Q: The target is an acetyltransferase from a Flavobacteriales bacterium: MICKIYRNIFKIKDKFLSNIRILHLKMKYPNIEIIGTTYIARNCEIVCVDGGKMILKNAHINYGSFVFCANGAELIIDSAYIGMNSVVVALEKIHIKPNCEIAEMVVIRDQDHQHNLSGIPIKEQGFNSNPIIINENVWIGAKATILKGVEITANSVVGANAVVTKSIIKPSVVAGTPAKEIIKKIK

The starting binder is a nanobody: EVQLQASGGGLVQPGGSLRLSCAASGITVSRSLMSWYRQAPGKQREVVATITPAGITLYQDSVEGRFTISRDMAKNTVYLQMNSLKPEDTAVYFCNAETARGGAASYWGQGTQVTVSS

A model of the two together, with the target as the first chain:
């Protein structure tokens, strides 16, 4: 009984602190729209600058996650769970659609550094970006990486530690580095 | 504490059927990624069937049309109905649950032996 009472008190405190964090984000970043039952855990860094637009709708962003939107990009997280210490960085467009479960330490980036100019350091070459779309009911396992330009079809599963370099165009389970289909949906 | 108890293995003739069960406690099967894996002697453990929280079923090519993954939410149990069994289906079968939340991401049940031989 005492342990259950303790857990309930911590839940109330956590929700209250999340609401305070949401208020602060709305005041600090006018281009962040936070809608509905969104929860933001402690130690998250959520940033929307340089003309970016961010929509967090019914989102659950867990401890230590970095969510960043800039360069005129659009970042939408809709009714999805983002696990602990995950990284979501949009410089063009990232859309995470409803009922996605994204586990801990996942990286979703719609950009990489340019490296095709000879004689110029990579850090000075800028970025190439392409949109990422994660459709409904997608499961992304711990420590997976989603690269620029990837669209993941609804109801797909990305295995832990997978590196997704190409779009998943039919519901499937993908795994590995680079990720490849290992089983497929029967309907 | 999460516990997965797999059962239903046995010896069966080619063409026969078996139904594996995985009773779960400490997690809710409808909110977890539930999978059956198998491991034949000397081979790596491989995923055979997966059911997502949304109820979408996914199967390895070699078992498609013969195996059916399902769940009973009232009993908090996942099943694998195995029909038209072949000798190459011989393996130890494991139930797996994955959650996206909390500290532990993956839980395994004890294996249950399935042997298909004439």
């Amino acid at each position: 009984m005492i342990c259950k009472i303790y857990r309930n008190i911590f839940k109330i405190k956590d929700k209250f602190l999340s609401n305070i964090r949401i208020l602060h984000l709305k005041m600090k970043y006018p281009n962040i729209e936070i809608i509905g039952t969104t929860y933001i855990a402690r130690n998250c860094e959520i940033v929307c600058v340089d003309g970016g637009k961010m929509i967090l709708k019914n989102a659950h962003i867990n401890y230590g996650s970095f969510v960043f939107c800039a360069n005129g990009a659009e970042l939408i997280i809709d009714s999805a769970y983002i696990g602990m210490n995950s990284v979501v960085v949009a410089l063009e467009k990232i859309h995470i659609k409803p009922n996605c479960e994204i586990a801990e330490m996942v990286v979703i980036r719609d950009q990489d550094h340019q490296h095709n100019l000879s004689g110029i350091p990579i850090k000075e070459q800028g970025f190439n970006s392409n949109p990422i779309i994660i459709n409904e009911n997608v499961w992304i396992g711990a420590k997976a990486t989603i690269l620029k330009g990837v669209e993941i079809t609804a109801n797909s599963v990305v295995g832990a530690n997978a590196v997704v370099t190409k779009s998943i165009i039919k519901p499937s389970v993908v795994a590995g580095t680079p990720a490849k289909e290992i089983i497929k949906k029967i309907k | 504490e999460v516990q997965l108890q797999a059962s239903g293995g046995g010896l069966v003739q080619p063409g026969g059927s078996l139904r594996l069960s995985c009773a779960a406690s400490g997690i809710t099967v409808s909110r977890s990624l539930m999978s059956w894996y198998r491991q034949a002697p000397g081979k790596q453990r491989e995923v055979v069937a997966t059911i997502t929280p949304a109820g979408i079923t996914l199967y390895q090519d070699s078992v498609e049309g013969r195996f059916t993954i399902s769940r009973d939410m009232a009993k908090n149990t996942v099943y694998l109905q195995m029909n038209s069994l072949k000798p190459e289906d011989t393996a130890v079968y494991f139930c797996n649950a994955e959650t996206a939340r909390g500290g532990a991401a993956s839980y395994w049940g004890q294996g249950t032996q399935v042997t298909v031989s004439s």

Where is the site?

A: It includes strand residues V173 and I182 to K185 of the target, along with loop residues such as Y81, M84, E101, E104, W139 and V157. Numbering runs sequentially along each chain, without an antibody scheme. All structures and binding outcomes here are computed, not measured. The starting nanobody, our first parent sequence, has no reliable pose.

Q: What does T57W+L58D, in the binder's CDR2, do?

A: It is predicted to be damaging. It introduces a bulky ring and a negative charge, but neither version docks convincingly, so contacts cannot explain the result.

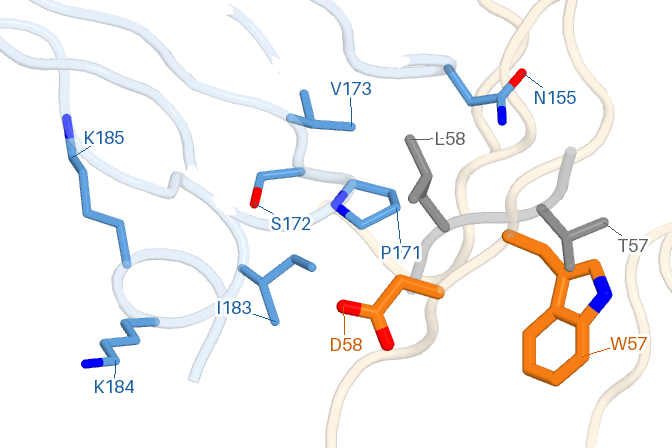
T57W+L58D near target V173, I183 and K185, with old side chains gray, new ones orange and target residues blue. These views use one predicted model apiece and draw its polar contacts as dashes; a bond that most other predictions lack is treated as absent in the text.

Q: And T50S+R101I, in CDR2 and CDR3?

A: This comes out behind in the prediction. The binder loses a methyl group and a positive charge, again with no dependable pose to interpret.

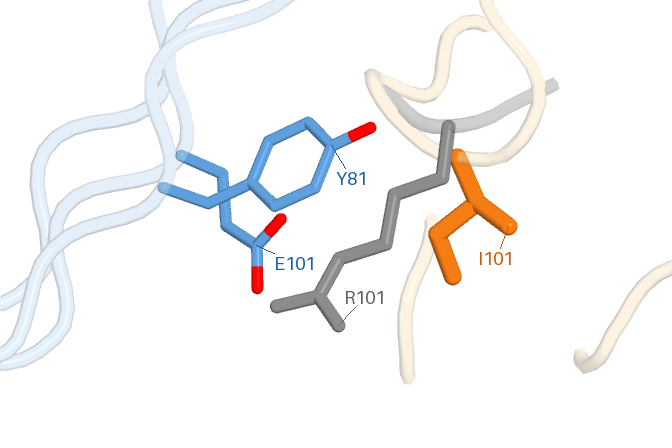
R101I beside target Y81 and E101.

Q: What about L58F alone?

A: It comes out far ahead in the prediction and becomes the parent sequence. A defined pose appears, with F58 lying against target P171, S172, V173, I183, K184 and K185. The broad, flat ring probably covers this patch better than leucine can, meeting both its hydrophobic side chains and the carbon stems of the lysines.

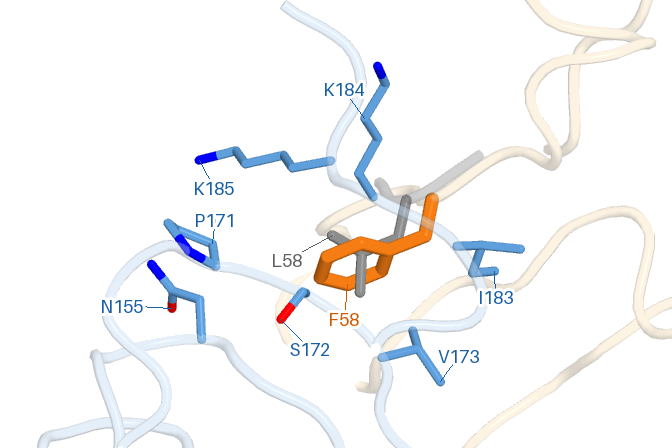
L58F with target P171 to V173 and I183 to K185.

Q: How does T57A+G102P fare?

A: The pair is predicted to be advantageous and is kept. Position 57 only grazes target K185 and I186, before and after. In CDR3, G102 brushed target M84 and E104, whereas P102 makes backbone hydrogen bonds to target N62 and Y81. The binder's A104 also settles against target E104. Proline may stiffen the loop in a useful shape, though the swaps cannot be credited separately.

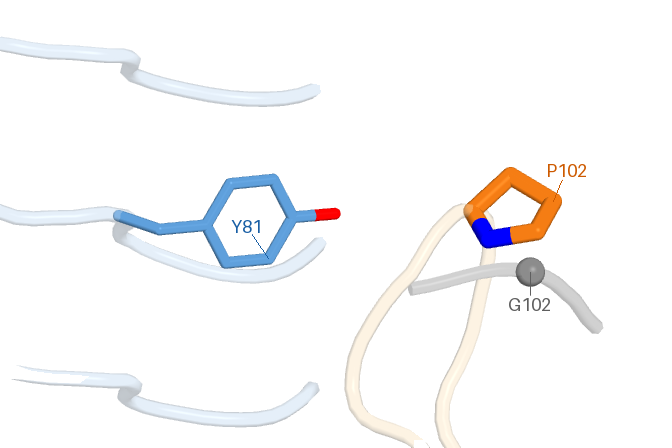
G102P beside target Y81.

Q: What happens with I56V+A104S?

A: The prediction puts it ahead, and both swaps join the parent sequence. In CDR2, V56 touches target N155 and K185 just as isoleucine did. S104 turns simple packing against target E104 into hydrogen bonds from both backbone and side chain. A small hydroxyl suits a carboxylate neighbor, making this the likelier source of the gain.

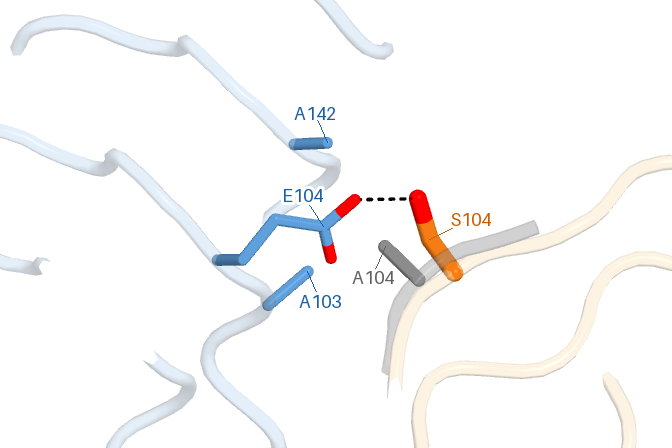
A104S with target A103, E104 and A142.

Q: And A100F+R101K, both in CDR3?

A: This is predicted to be severely damaging. A100 rested on target W139, and F100 adds target Y81 and E101 to A103. K101 keeps arginine's packing on target Y81 and its salt bridge to target E101. However, the binder's A54 leaves target N137, and P102 loses its bond to target Y81. The larger ring may push the loops out of place despite touching more residues.

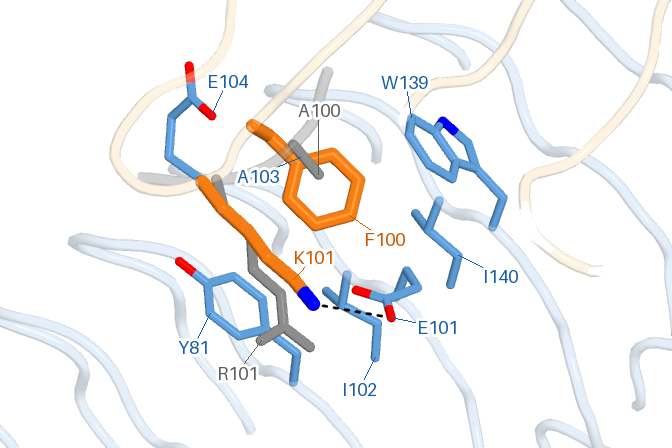
A100F+R101K with target Y81, E101, A103 and W139.

Q: What if two original residues return, with F58L+P102G?

A: The design falls far behind in the prediction. L58 no longer reaches target P171 or K184, and G102 merely skims target Y81 and M84, without proline's backbone bond. Both changes plausibly loosen the fit.

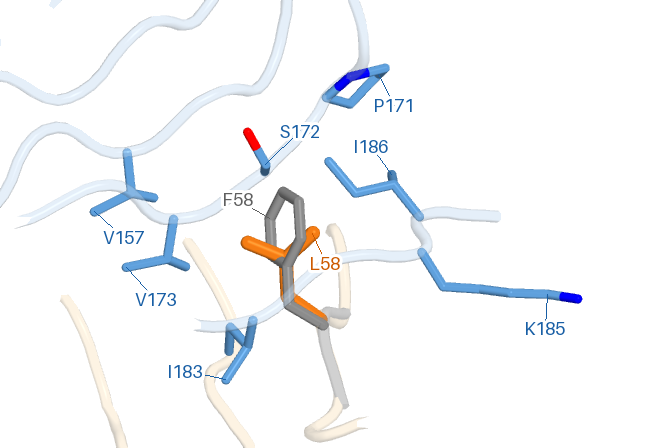
F58L with target P171, V173, I183 and K185.

Q: What does R101G+S104T do?

A: It is predicted to be very damaging. Glycine gives up the salt bridge to target E101 and most contact with target Y81. T104 still has a hydroxyl but loses the bonds to target E104, perhaps because its branch fits poorly. The binder's A100 also moves from target W139 to Y81, and P102 loses its backbone bond.

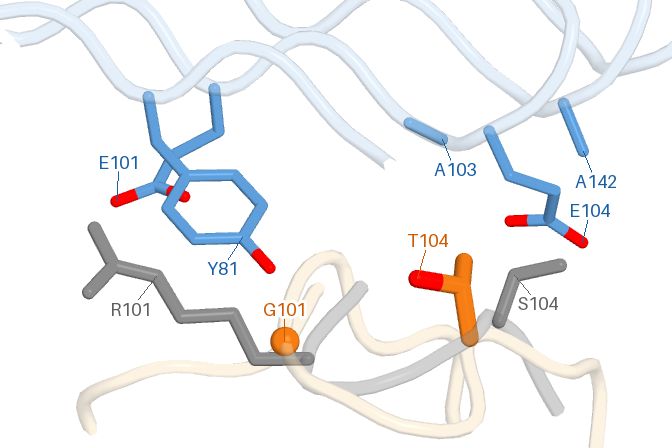
R101G+S104T with target Y81, E101 and E104.

Q: How about F58L+A100F?

A: It comes out far behind in the prediction. The pose shifts, and L58 retains only target S172, V173 and I183. F100 spreads from target W139 onto I140, G141 and V157, while the binder's L33 trades target W139 for V173. A54 and P102 lose their contacts with target N137 and Y81. The new contacts apparently fail to make up for the old arrangement.

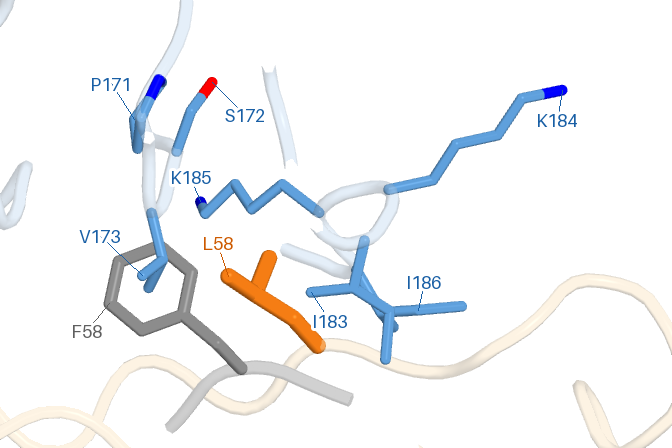
F58L with target S172, V173 and I183.

Q: And L33I+S104R, in CDR1 and CDR3?

A: The pair is predicted to be heavily damaging, and no reliable pose remains. L33 had packed against target W139 and V157, and S104 had bonded to target E104. Isoleucine branches closer to the backbone, and arginine is much longer than serine, so either might spoil the fit.

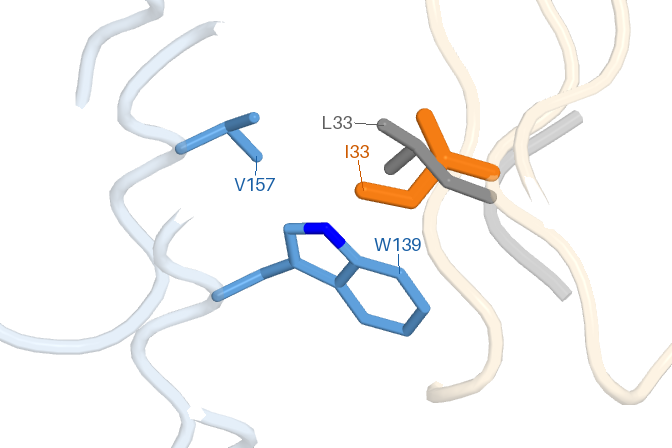
L33I beside target W139 and V157.

Q: What comes of A57V+R101F?

A: It lands far behind in the prediction. V57 loses alanine's faint contact with target K184 to I186. F101 still lies against target Y81 but cannot pair with target E101. The binder's A100 gains a backbone bond to target Y81, but S104 loses its side-chain bond and A54 leaves target N137. Packing alone seems a poor substitute for these polar contacts.

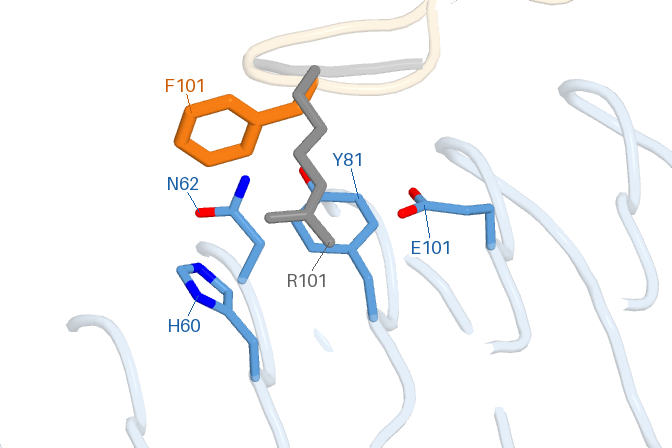
R101F with target Y81 and E101.

Q: What about F58A+S104V?

A: This is predicted to be severely damaging, and the binder no longer docks convincingly. Alanine removes the ring from the patch around target V173, and valine removes the hydroxyl facing target E104, probably weakening two separate anchors.

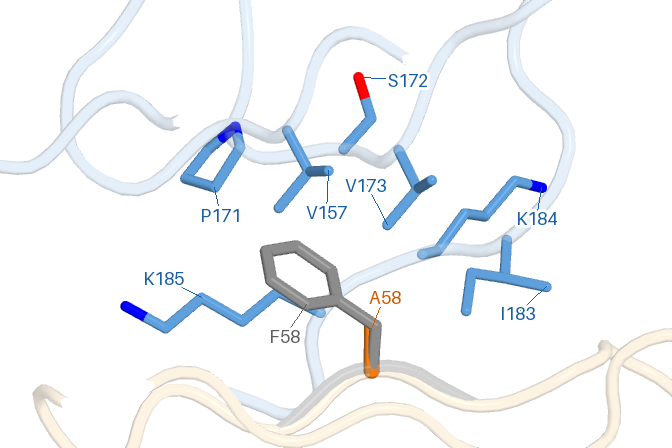
F58A, laid onto the parent's pose, with target P171, V173 and I183.

Q: And V56Q+R101V?

A: The prediction places it far behind, with no trustworthy pose. A longer, polar residue replaces the valine against target N155 and K185, while position 101 loses the charge that paired with target E101. Either could be responsible.

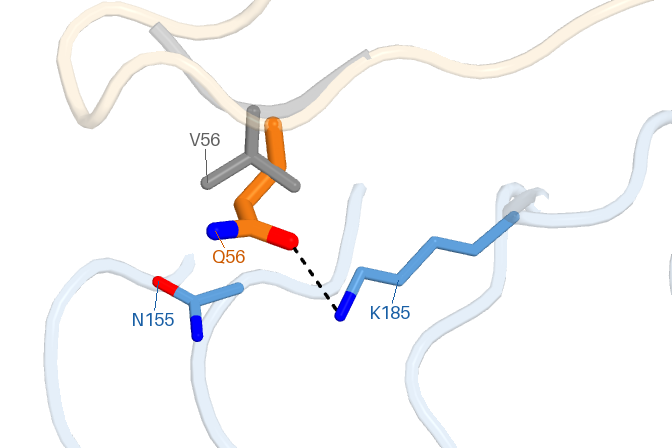
V56Q beside target N155 and K185.

Q: How does S32N+G103R, in CDR1 and CDR3, fare?

A: It is predicted to be advantageous and becomes the parent sequence. S32 had no lasting contact, and N32 just brushes target W139. G103 grazed target M84 and E104, while R103 packs against M84. Arginine's long carbon stem may suit the methionine, although its contribution is not isolated.

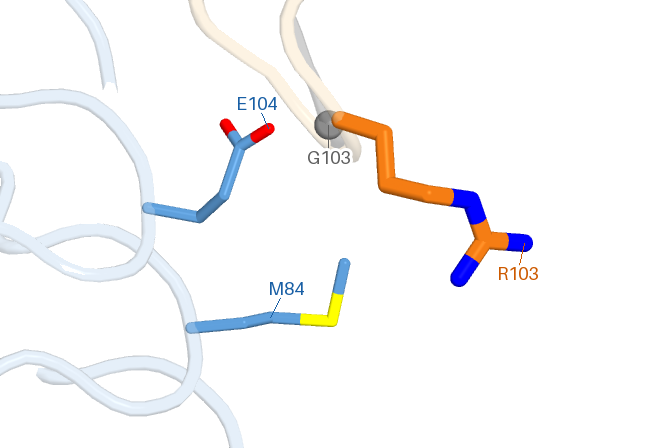
G103R with target M84 and E104.

Q: What does F58Y+R101K do?

A: It comes out far behind in the prediction. Y58 keeps all of phenylalanine's neighbors and adds a hydrogen bond to the backbone of target N155. K101 keeps the salt bridge and its contact with target Y81, losing only some packing on target E101. The contacts do little to explain so large a drop.

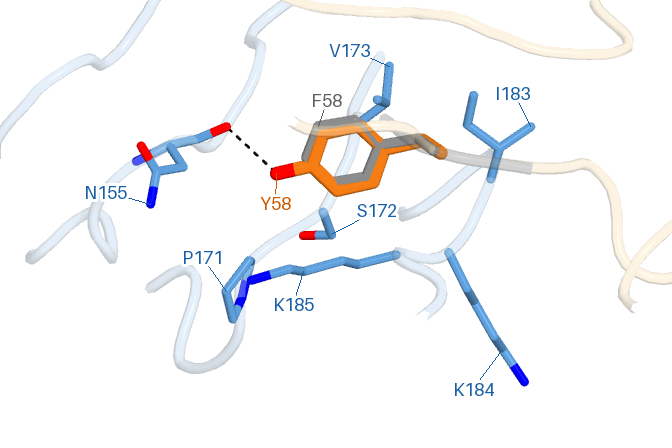
F58Y with target N155, V173 and I183.

Q: And F58L+P102G on this parent sequence?

A: It is again predicted to be very damaging. Here L58 reaches the same target residues as F58, and G102 makes a backbone bond to target Y81, which P102 now only grazes. The contacts do not account for the loss, though ring area and loop stiffness might.

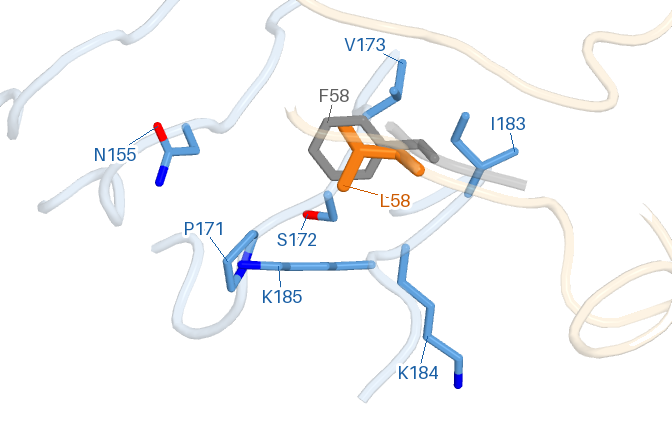
F58L with target P171, V173, I183 and K184.

Q: What about R101F+S104Y?

A: This comes out behind in the prediction. F101 packs on target H60 and Y81 but forfeits the salt bridge. Y104 lies against target A103, E104 and A142, keeping the backbone bond to E104 but not the side-chain one. The binder's P102 gains a bond to target N62. The added contacts seem unable to repay the lost polar pairings.

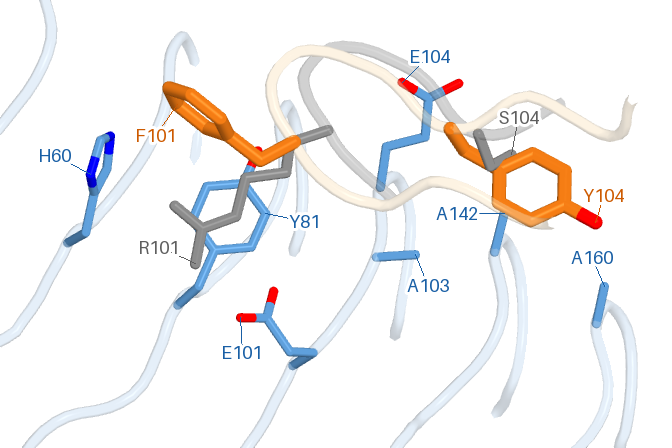
R101F+S104Y with target H60, Y81, E101 and E104.

Q: Which design is best overall?

A: The parent sequence carrying S32N+I56V+T57A+L58F+G102P+G103R+A104S, which has a confident interface and comes out far ahead of the start in the prediction: EVQLQASGGGLVQPGGSLRLSCAASGITVSRNLMSWYRQAPGKQREVVATITPAGVAFYQDSVEGRFTISRDMAKNTVYLQMNSLKPEDTAVYFCNAETARPRSASYWGQGTQVTVSS

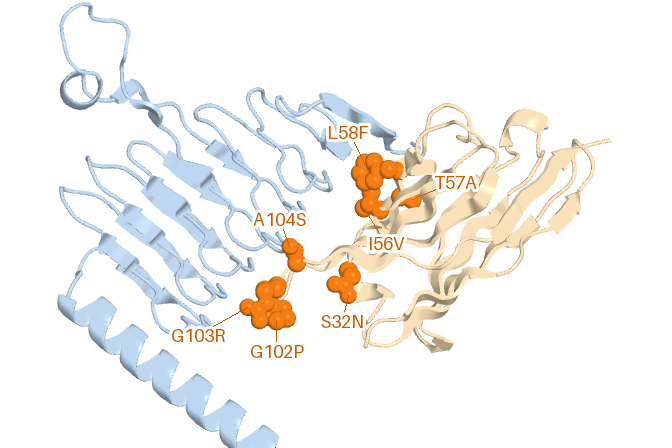
The final complex, with the target pale blue, the binder pale orange and changed side chains as orange spheres.

Q: What does this target want from a binder?

A: The predictions favor phenylalanine at binder position 58, covering the patch around target P171, V173 and I183. It is the only swap assessed alone, so the other preferences are less certain. Nearby, the binder's V47 packs on target I183 and V56 on target N155 and K185. Target K184 pairs with the binder's Y59 backbone and forms a salt bridge with D61.

Around target W139, the predictions favor compact nonpolar residues: the binder's L33, P53 and A100. In CDR3, they favor R101 against target Y81 and E101, proline at 102, R103 on target M84, and serine's small hydroxyl at 104 for target E104.

The swaps to avoid, each seen in pairs that fall behind, are shrinking F58 or adding a hydroxyl to it, putting a ring at 100, replacing R101 even with lysine, returning 102 to glycine, and placing branched or large side chains at 104. Extra contacts alone do not ensure better predicted binding.